# Fitting a nanobody to a bacterial acyl carrier protein

An arginine near the amino terminus of this bacterial acyl carrier protein stands at the edge of the target site, a surface of charged helices and a proline-bearing loop.

Target sequence: MISDRELEKKILNVLEEEFELDPEDLKPEANLYEDLGLDSLDAVDMVVALEKAFGMKFTNQEALREVRTIADLFKLLKEIRDANIDAVSKNSSS

Starting nanobody: EVQLVESGGGLVQAGGSLRLSCVASGITFDDHMSAWYRQPPGNERDWVATILDTRINYADSVKGRFTVSRDNAKNTLYLQMNSLEPEDTATYYCWDSSKDIWGQGTLVTVSS

All structures and outcomes here are computed predictions, and none has been confirmed by experiment. Residues are numbered sequentially along each chain, not by an antibody scheme, and mutations are always in the binder.

At the start, the binder's CDR2 loop faces target Arg5, Glu8, Lys9, Leu12 and Glu16. Met33 in CDR1 rests on target Phe74, while framework Tyr37 and CDR3 Trp95 meet target Pro28.

## Variant 1

Problem: Binder Ala35 grazes target Pro28, Leu52 lies against target Glu8 and Lys9, and Asp53 forms salt bridges with target Arg5 and Lys9. What do A35V, L52Y and D53S do?

Solution: The variant scores far below the starting design, and no reliable complex emerges. Added bulk or lost charge pairing could be responsible.

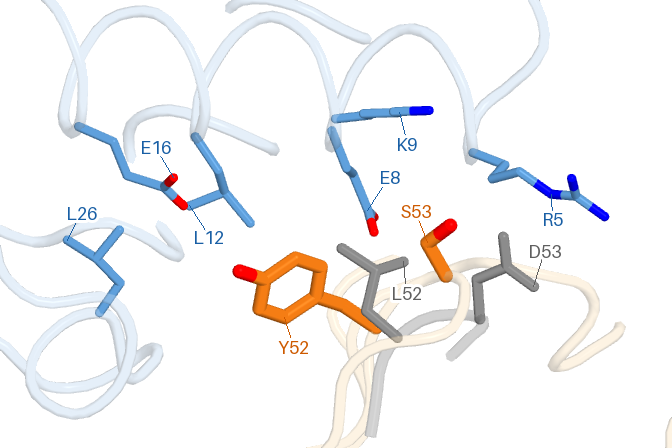
L52Y and D53S are shown near target Arg5, Glu8 and Lys9, with old side chains gray, new ones orange and target residues blue. Dashes in these pictures mark polar contacts in a single prediction; only those that persist from model to model count as bonds in the text.

## Variant 2

Problem: Binder Asp31 and Ser98 only brush target Arg5 and Lys78, respectively. How do D31E and S98Y fare?

Solution: The pair ranks higher and becomes the running best. Glu31 makes a salt bridge and a backbone hydrogen bond with target Arg5, which loses its bridge to binder Asp53. Binder His32 gains a hydrogen bond to target Asp4, which Tyr98 merely skims. Glutamate's longer reach probably helps.

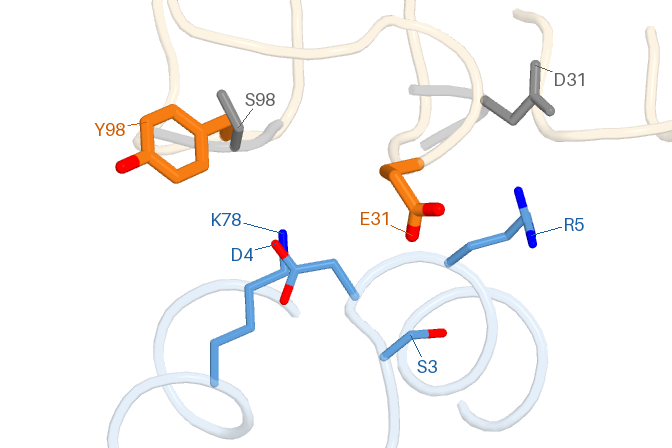
D31E and S98Y are shown with target Asp4, Arg5 and Lys78.

## Variant 3

Problem: Binder Arg55 leans on target Leu12, hydrogen-bonds to Asn13 and pairs with Glu16. Binder Asn57 lies against target Pro23 and Glu24. What follows from R55L and N57Y?

Solution: The variant ranks lower. Tyr57 keeps the same neighbors, but Leu55 only grazes target Lys9, and binder Thr50 leaves target Pro28. The CDR2 loop may fit less well.

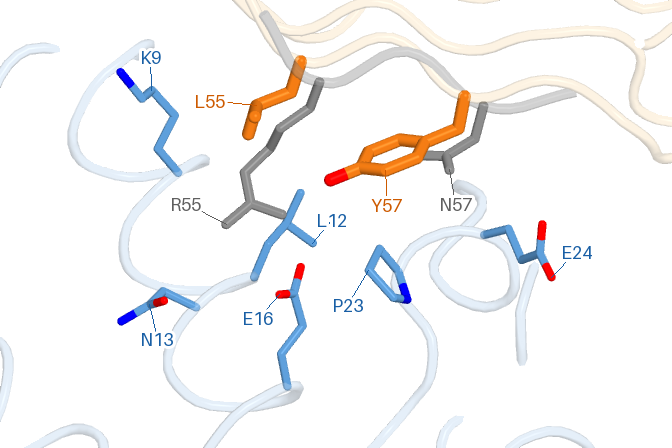
R55L and N57Y appear with target Glu16, Pro23 and Glu24.

## Variant 4

Problem: Binder Asp30 has a backbone hydrogen bond with target Arg5, and Arg55 contacts target Leu12, Asn13 and Glu16. What do D30N and R55N change?

Solution: The variant scores about level with the running best, which stays. Asn30 keeps the backbone bond, while Asn55 has no lasting contact, suggesting that the Arg55 contacts are dispensable here.

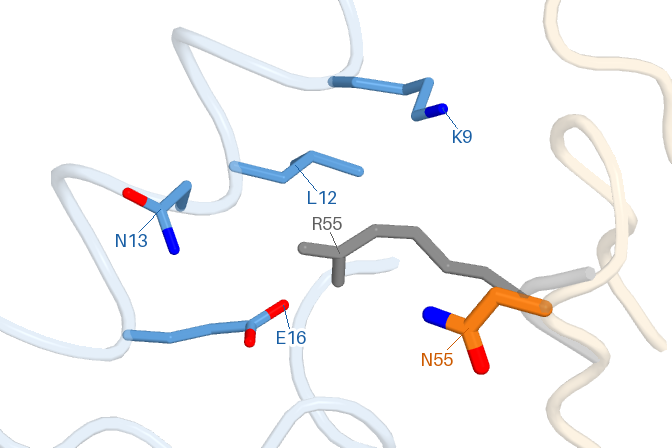
R55N is shown with target Leu12, Asn13 and Glu16.

## Variant 5

Problem: Binder Asp30 bonds to target Arg5, while Ala35 and Tyr98 lightly touch target Pro28 and Asp4, respectively. Where do D30S, A35Y and Y98R rank?

Solution: They rank far lower, with no dependable placement of the binder. One possibility is that tyrosine overfills the space at position 35.

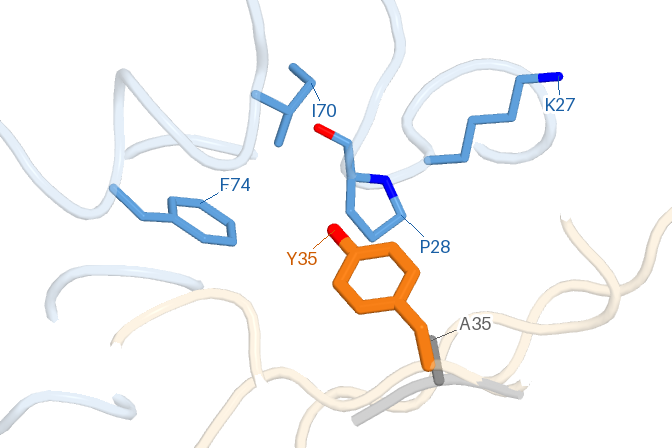
A35Y is laid onto the earlier design's pose near target Pro28 and Phe74.

## Variant 6

Problem: Binder Asp30 hydrogen-bonds to target Arg5, and Thr50 rests on target Pro28. What is the effect of D30N and T50S?

Solution: The pair is computed to be unfavorable. Ser50 still meets target Pro28, but binder Tyr37 no longer does, and Asn30 hardly reaches target Arg5. Since variant 4 tolerates D30N, threonine's missing methyl group is the likelier cause.

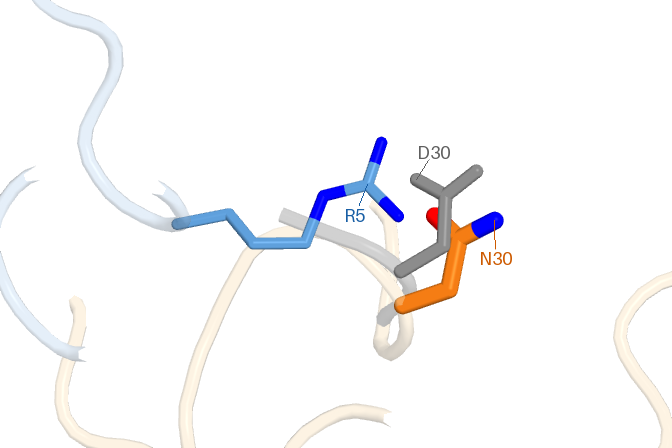
D30N is shown beside target Arg5.

## Variant 7

Problem: Binder Asp53 pairs with target Lys9, Arg55 pairs with target Glu16, and Tyr98 skims target Asp4. How do D53F, R55I and Y98E score?

Solution: They score far below the running best, and the docking is uncertain. Hydrophobic replacements plausibly leave the target's charges without partners.

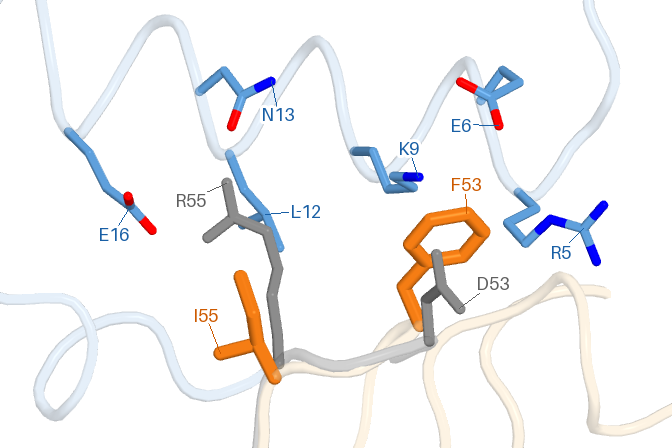
D53F and R55I are laid onto the earlier pose near target Lys9 and Glu16.

## Variant 8

Problem: Binder Leu52 covers target Glu8 and Lys9, Asp53 contacts target Arg5 and Lys9, and Tyr98 brushes target Asp4. What comes of L52H, D53N and Y98R?

Solution: The calculation strongly disfavors them and finds no trustworthy arrangement. Asparagine has aspartate's size without its charge, which may matter, though the other mutations could contribute.

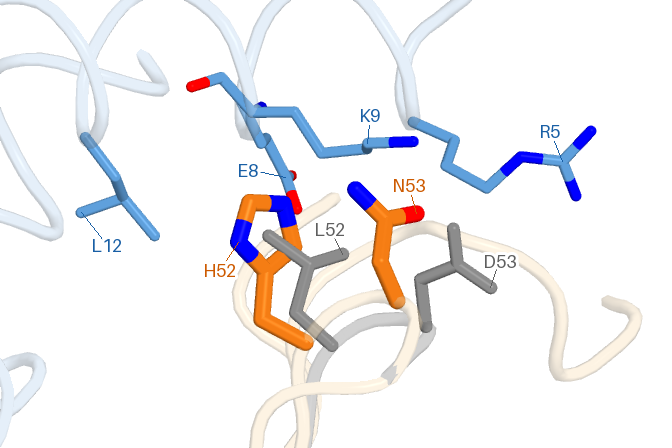
L52H and D53N are laid onto the earlier pose near target Arg5, Glu8 and Lys9.

## Variant 9

Problem: Binder Asp53 and Arg55 pair with target Lys9 and Glu16, and Trp95 lies on target Pro28. What happens with D53L, R55L and W95G?

Solution: The variant ranks far lower and cannot be placed reliably. Removing both charged groups and the tryptophan ring probably strips away too much interface.

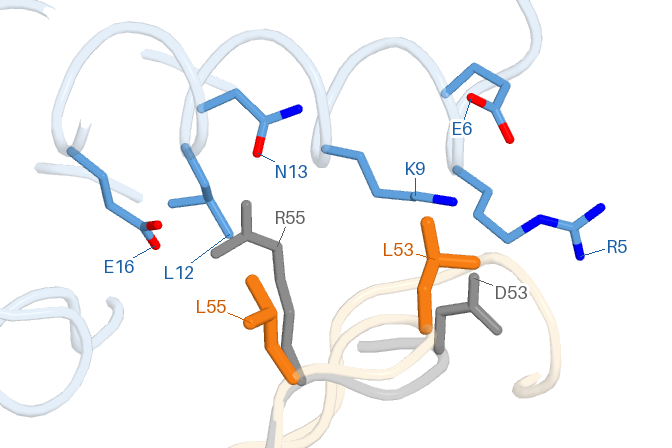
D53L and R55L are laid onto the earlier pose near target Lys9 and Glu16.

## Variant 10

Problem: Binder Thr50 meets target Pro28, Arg55 contacts target Leu12, Asn13 and Glu16, and binder Asp100 has no stable partner. How do T50Q, R55K and D100P fare?

Solution: They score far above the running best and are carried forward. Gln50 hydrogen-bonds to the backbone of target Leu26, and Lys55 keeps the Glu16 salt bridge. Pro100 makes no steady contact, but binder Ser97 gains a backbone hydrogen bond with target Lys78. Glutamine's reach and a stiffer CDR3 may both contribute.

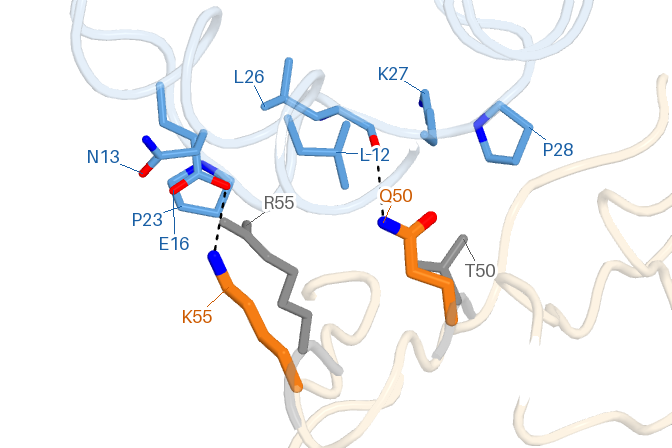
T50Q and R55K appear with target Glu16, Leu26 and Pro28.

## Variant 11

Problem: Binder Asp30, Asp53 and Lys55 now form salt bridges with target Arg5, Lys9 and Glu16, respectively. What do D30R, D53Q and K55M do?

Solution: The set is computed to be strongly unfavorable. Arg30 puts positive charge beside target Arg5, while Gln53 hydrogen-bonds to target Lys9 and Met55 leans on it. Lost charge complementarity is the likely cost.

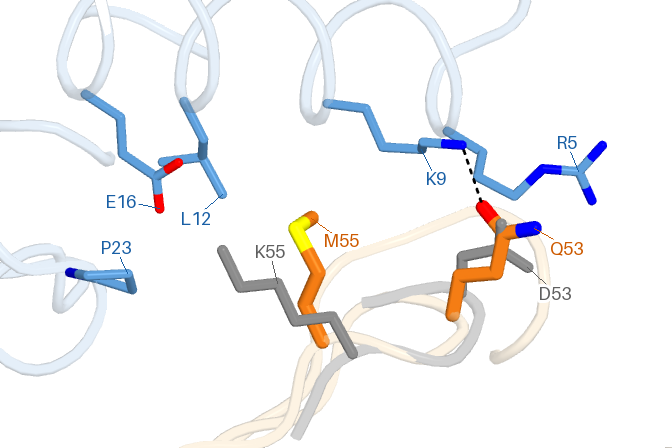
D53Q and K55M are shown with target Arg5, Lys9 and Glu16.

## Variant 12

Problem: Binder Gln50 bonds to target Leu26, Leu52 covers target Glu8 and Lys9, and Tyr98 grazes target Lys78. Where do Q50S, L52I and Y98S rank?

Solution: They rank far lower. Ile52 adds contact with target Leu12 and Ser98 stays peripheral, but Ser50 only brushes target Pro28. Serine seems too short for the backbone bond, and isoleucine's branching may also fit poorly.

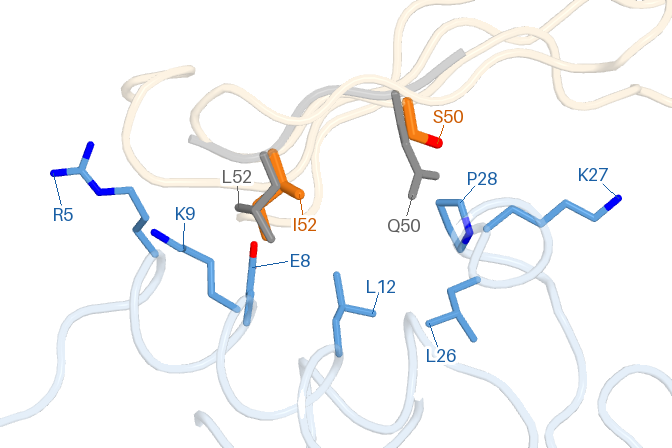
Q50S and L52I appear with target Leu12, Leu26 and Pro28.

## Variant 13

Problem: Binder Gln50 bonds to target Leu26, Lys55 pairs with target Glu16, and Ser97 hydrogen-bonds to target Glu8 and Lys78. What follows from Q50M, K55F and S97R?

Solution: The calculation strongly disfavors the variant, leaving its placement unresolved. Methionine cannot replace glutamine's hydrogen bond, and arginine may be crowded or repelled near target Lys78.

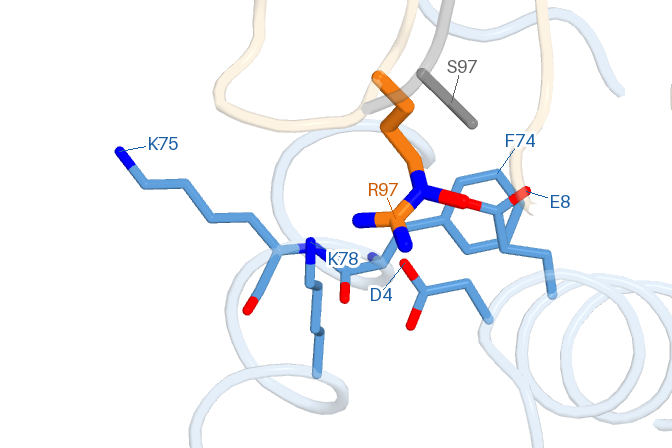
S97R is shown with target Glu8, Phe74 and Lys78.

## Variant 14

Problem: Binder Asp30 has a backbone hydrogen bond and a salt bridge with target Arg5, and Tyr98 skims target Lys78. How do D30E and Y98S score?

Solution: The variant scores above the running best and replaces it. Glu30 keeps only the salt bridge, binder Glu31 now also lies against target Arg5, and Ser98 remains marginal. A closer fit around the arginine may explain the gain.

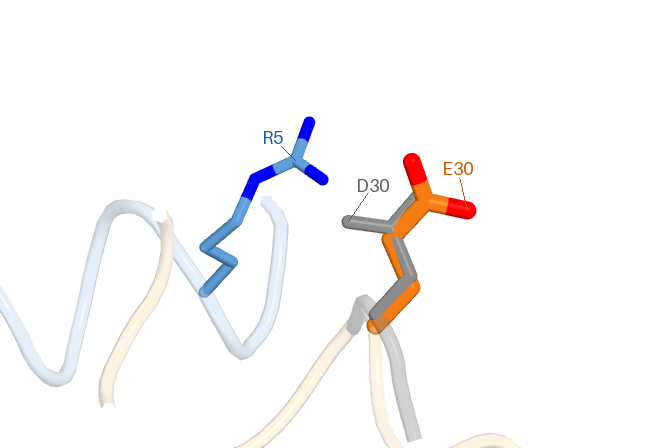
D30E is shown beside target Arg5.

## Variant 15

Problem: Binder Glu30 and Glu31 both pair with target Arg5, and Lys55 with target Glu16. What is the effect of E30D, E31D and K55L?

Solution: The variant ranks lower. Asp30 still pairs with target Arg5, but Asp31 keeps only its backbone bond, and Leu55 has no lasting partner. Given variant 4's tolerance at position 55, the shorter acids are plausible causes.

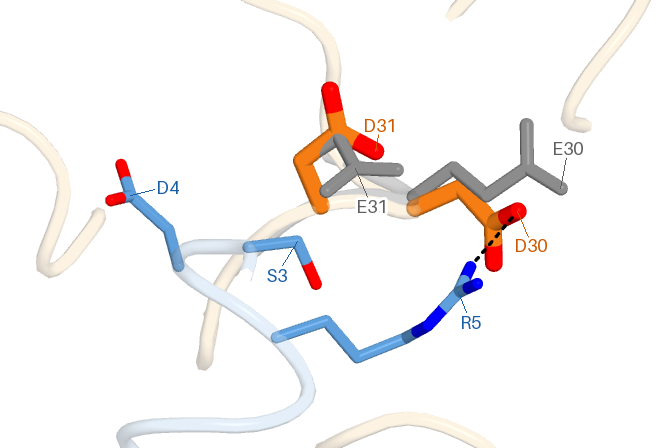
E30D and E31D appear with target Ser3, Asp4 and Arg5.

## Variant 16

Problem: Binder Lys55 pairs with target Glu16, and Ser97 bonds to target Glu8 and Lys78. What comes of K55R and S97N?

Solution: The pair is disfavored by the calculation. Those bonds persist, Arg55 adds target Leu12 and Asn13, and Asn97 adds target Phe74. However, binder Glu31 and Asp53 lose packing against target Arg5 and Lys9. The contacts do not clearly explain the result.

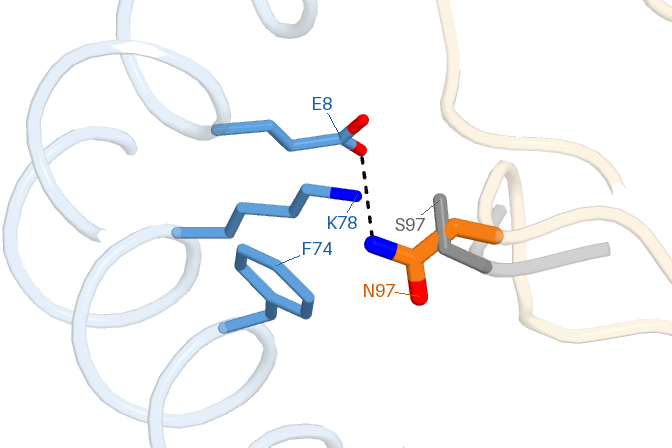
S97N is shown with target Glu8, Phe74 and Lys78.

## Variant 17

Problem: Binder Lys55 pairs with target Glu16, and Trp95 spans target Pro28 and Ala71. How do K55V and W95T fare?

Solution: They score far below the running best. Neither new residue holds a contact, and binder Ser97 loses its bond to target Lys78. Threonine is probably too small to cover this nonpolar patch.

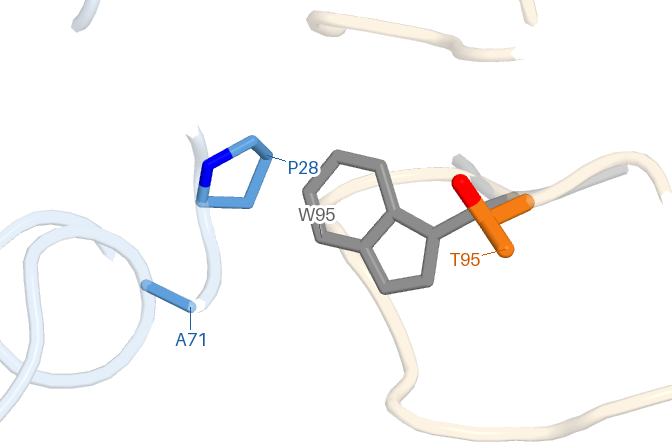
W95T appears with target Pro28 and Ala71.

## Variant 18

Problem: Binder Gln50 bonds to the backbone of target Leu26, and Ser98 grazes target Lys78. What do Q50E and S98P do?

Solution: They are computed to be strongly unfavorable. Glu50 loses the hydrogen bond, Pro98 remains peripheral, and binder Glu31 loses its salt bridge with target Arg5. Unlike glutamine, charged glutamate cannot donate a hydrogen bond to a backbone carbonyl. That may be the reason, though proline could also distort CDR3.

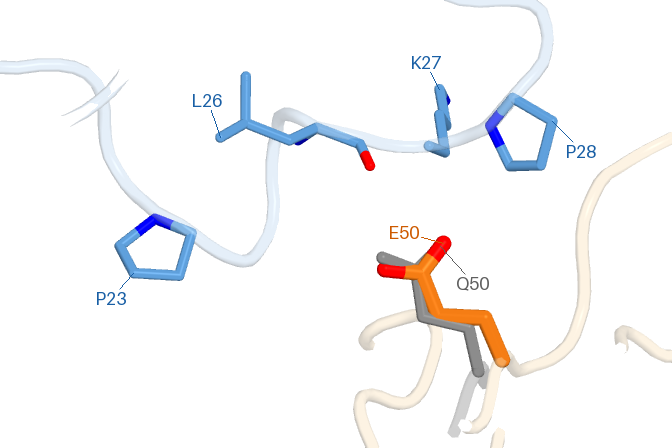
Q50E is shown with target Leu26, Lys27 and Pro28.

## Variant 19

Problem: Binder Leu52 lies on target Glu8 and Lys9, while Asp53 touches target Arg5 and pairs with Lys9. Where do L52I and D53S rank?

Solution: They rank far lower. Ile52 adds contact with target Leu12, but Ser53 scarcely reaches Arg5 or Lys9. Extra packing apparently fails to offset the lost salt bridge.

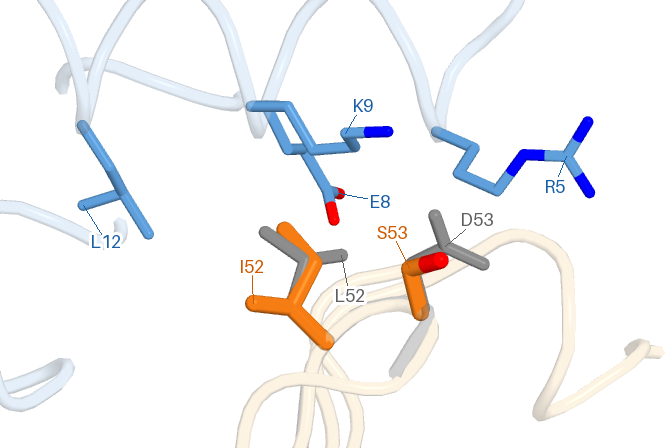
L52I and D53S appear with target Arg5, Lys9 and Leu12.

## The overall best

Variant 14 is the overall best and ranks far higher than the start. It carries D30E, D31E, T50Q, R55K and D100P, with position 98 back to serine.

Final sequence: EVQLVESGGGLVQAGGSLRLSCVASGITFEEHMSAWYRQPPGNERDWVAQILDTKINYADSVKGRFTVSRDNAKNTLYLQMNSLEPEDTATYYCWDSSKPIWGQGTLVTVSS

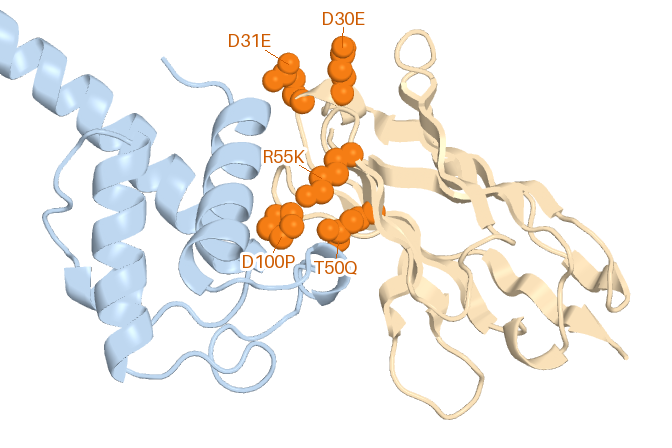
The final complex has the target in pale blue and the binder in pale orange, with side chains that differ from the start as orange spheres.

## What this target wants

Because every variant combines mutations, preferences at single positions are inferences. The predictions favor acidic binder residues facing the target's basic ones: glutamates at 30 and 31 for target Arg5, and aspartate at 53 for target Lys9. They also favor a long hydrogen-bond donor, Gln50, for the backbone of target Leu26, and a large aromatic, Trp95, over target Pro28 and Ala71. The favored binder keeps Leu52 and a small Ser97 beside target Glu8. Its Lys55 suits target Glu16, although that pairing appears less essential.

The predictions disfavor designs that remove the charge at binder position 53, put a positive one at 30, enlarge 35 or 97, or shrink 95.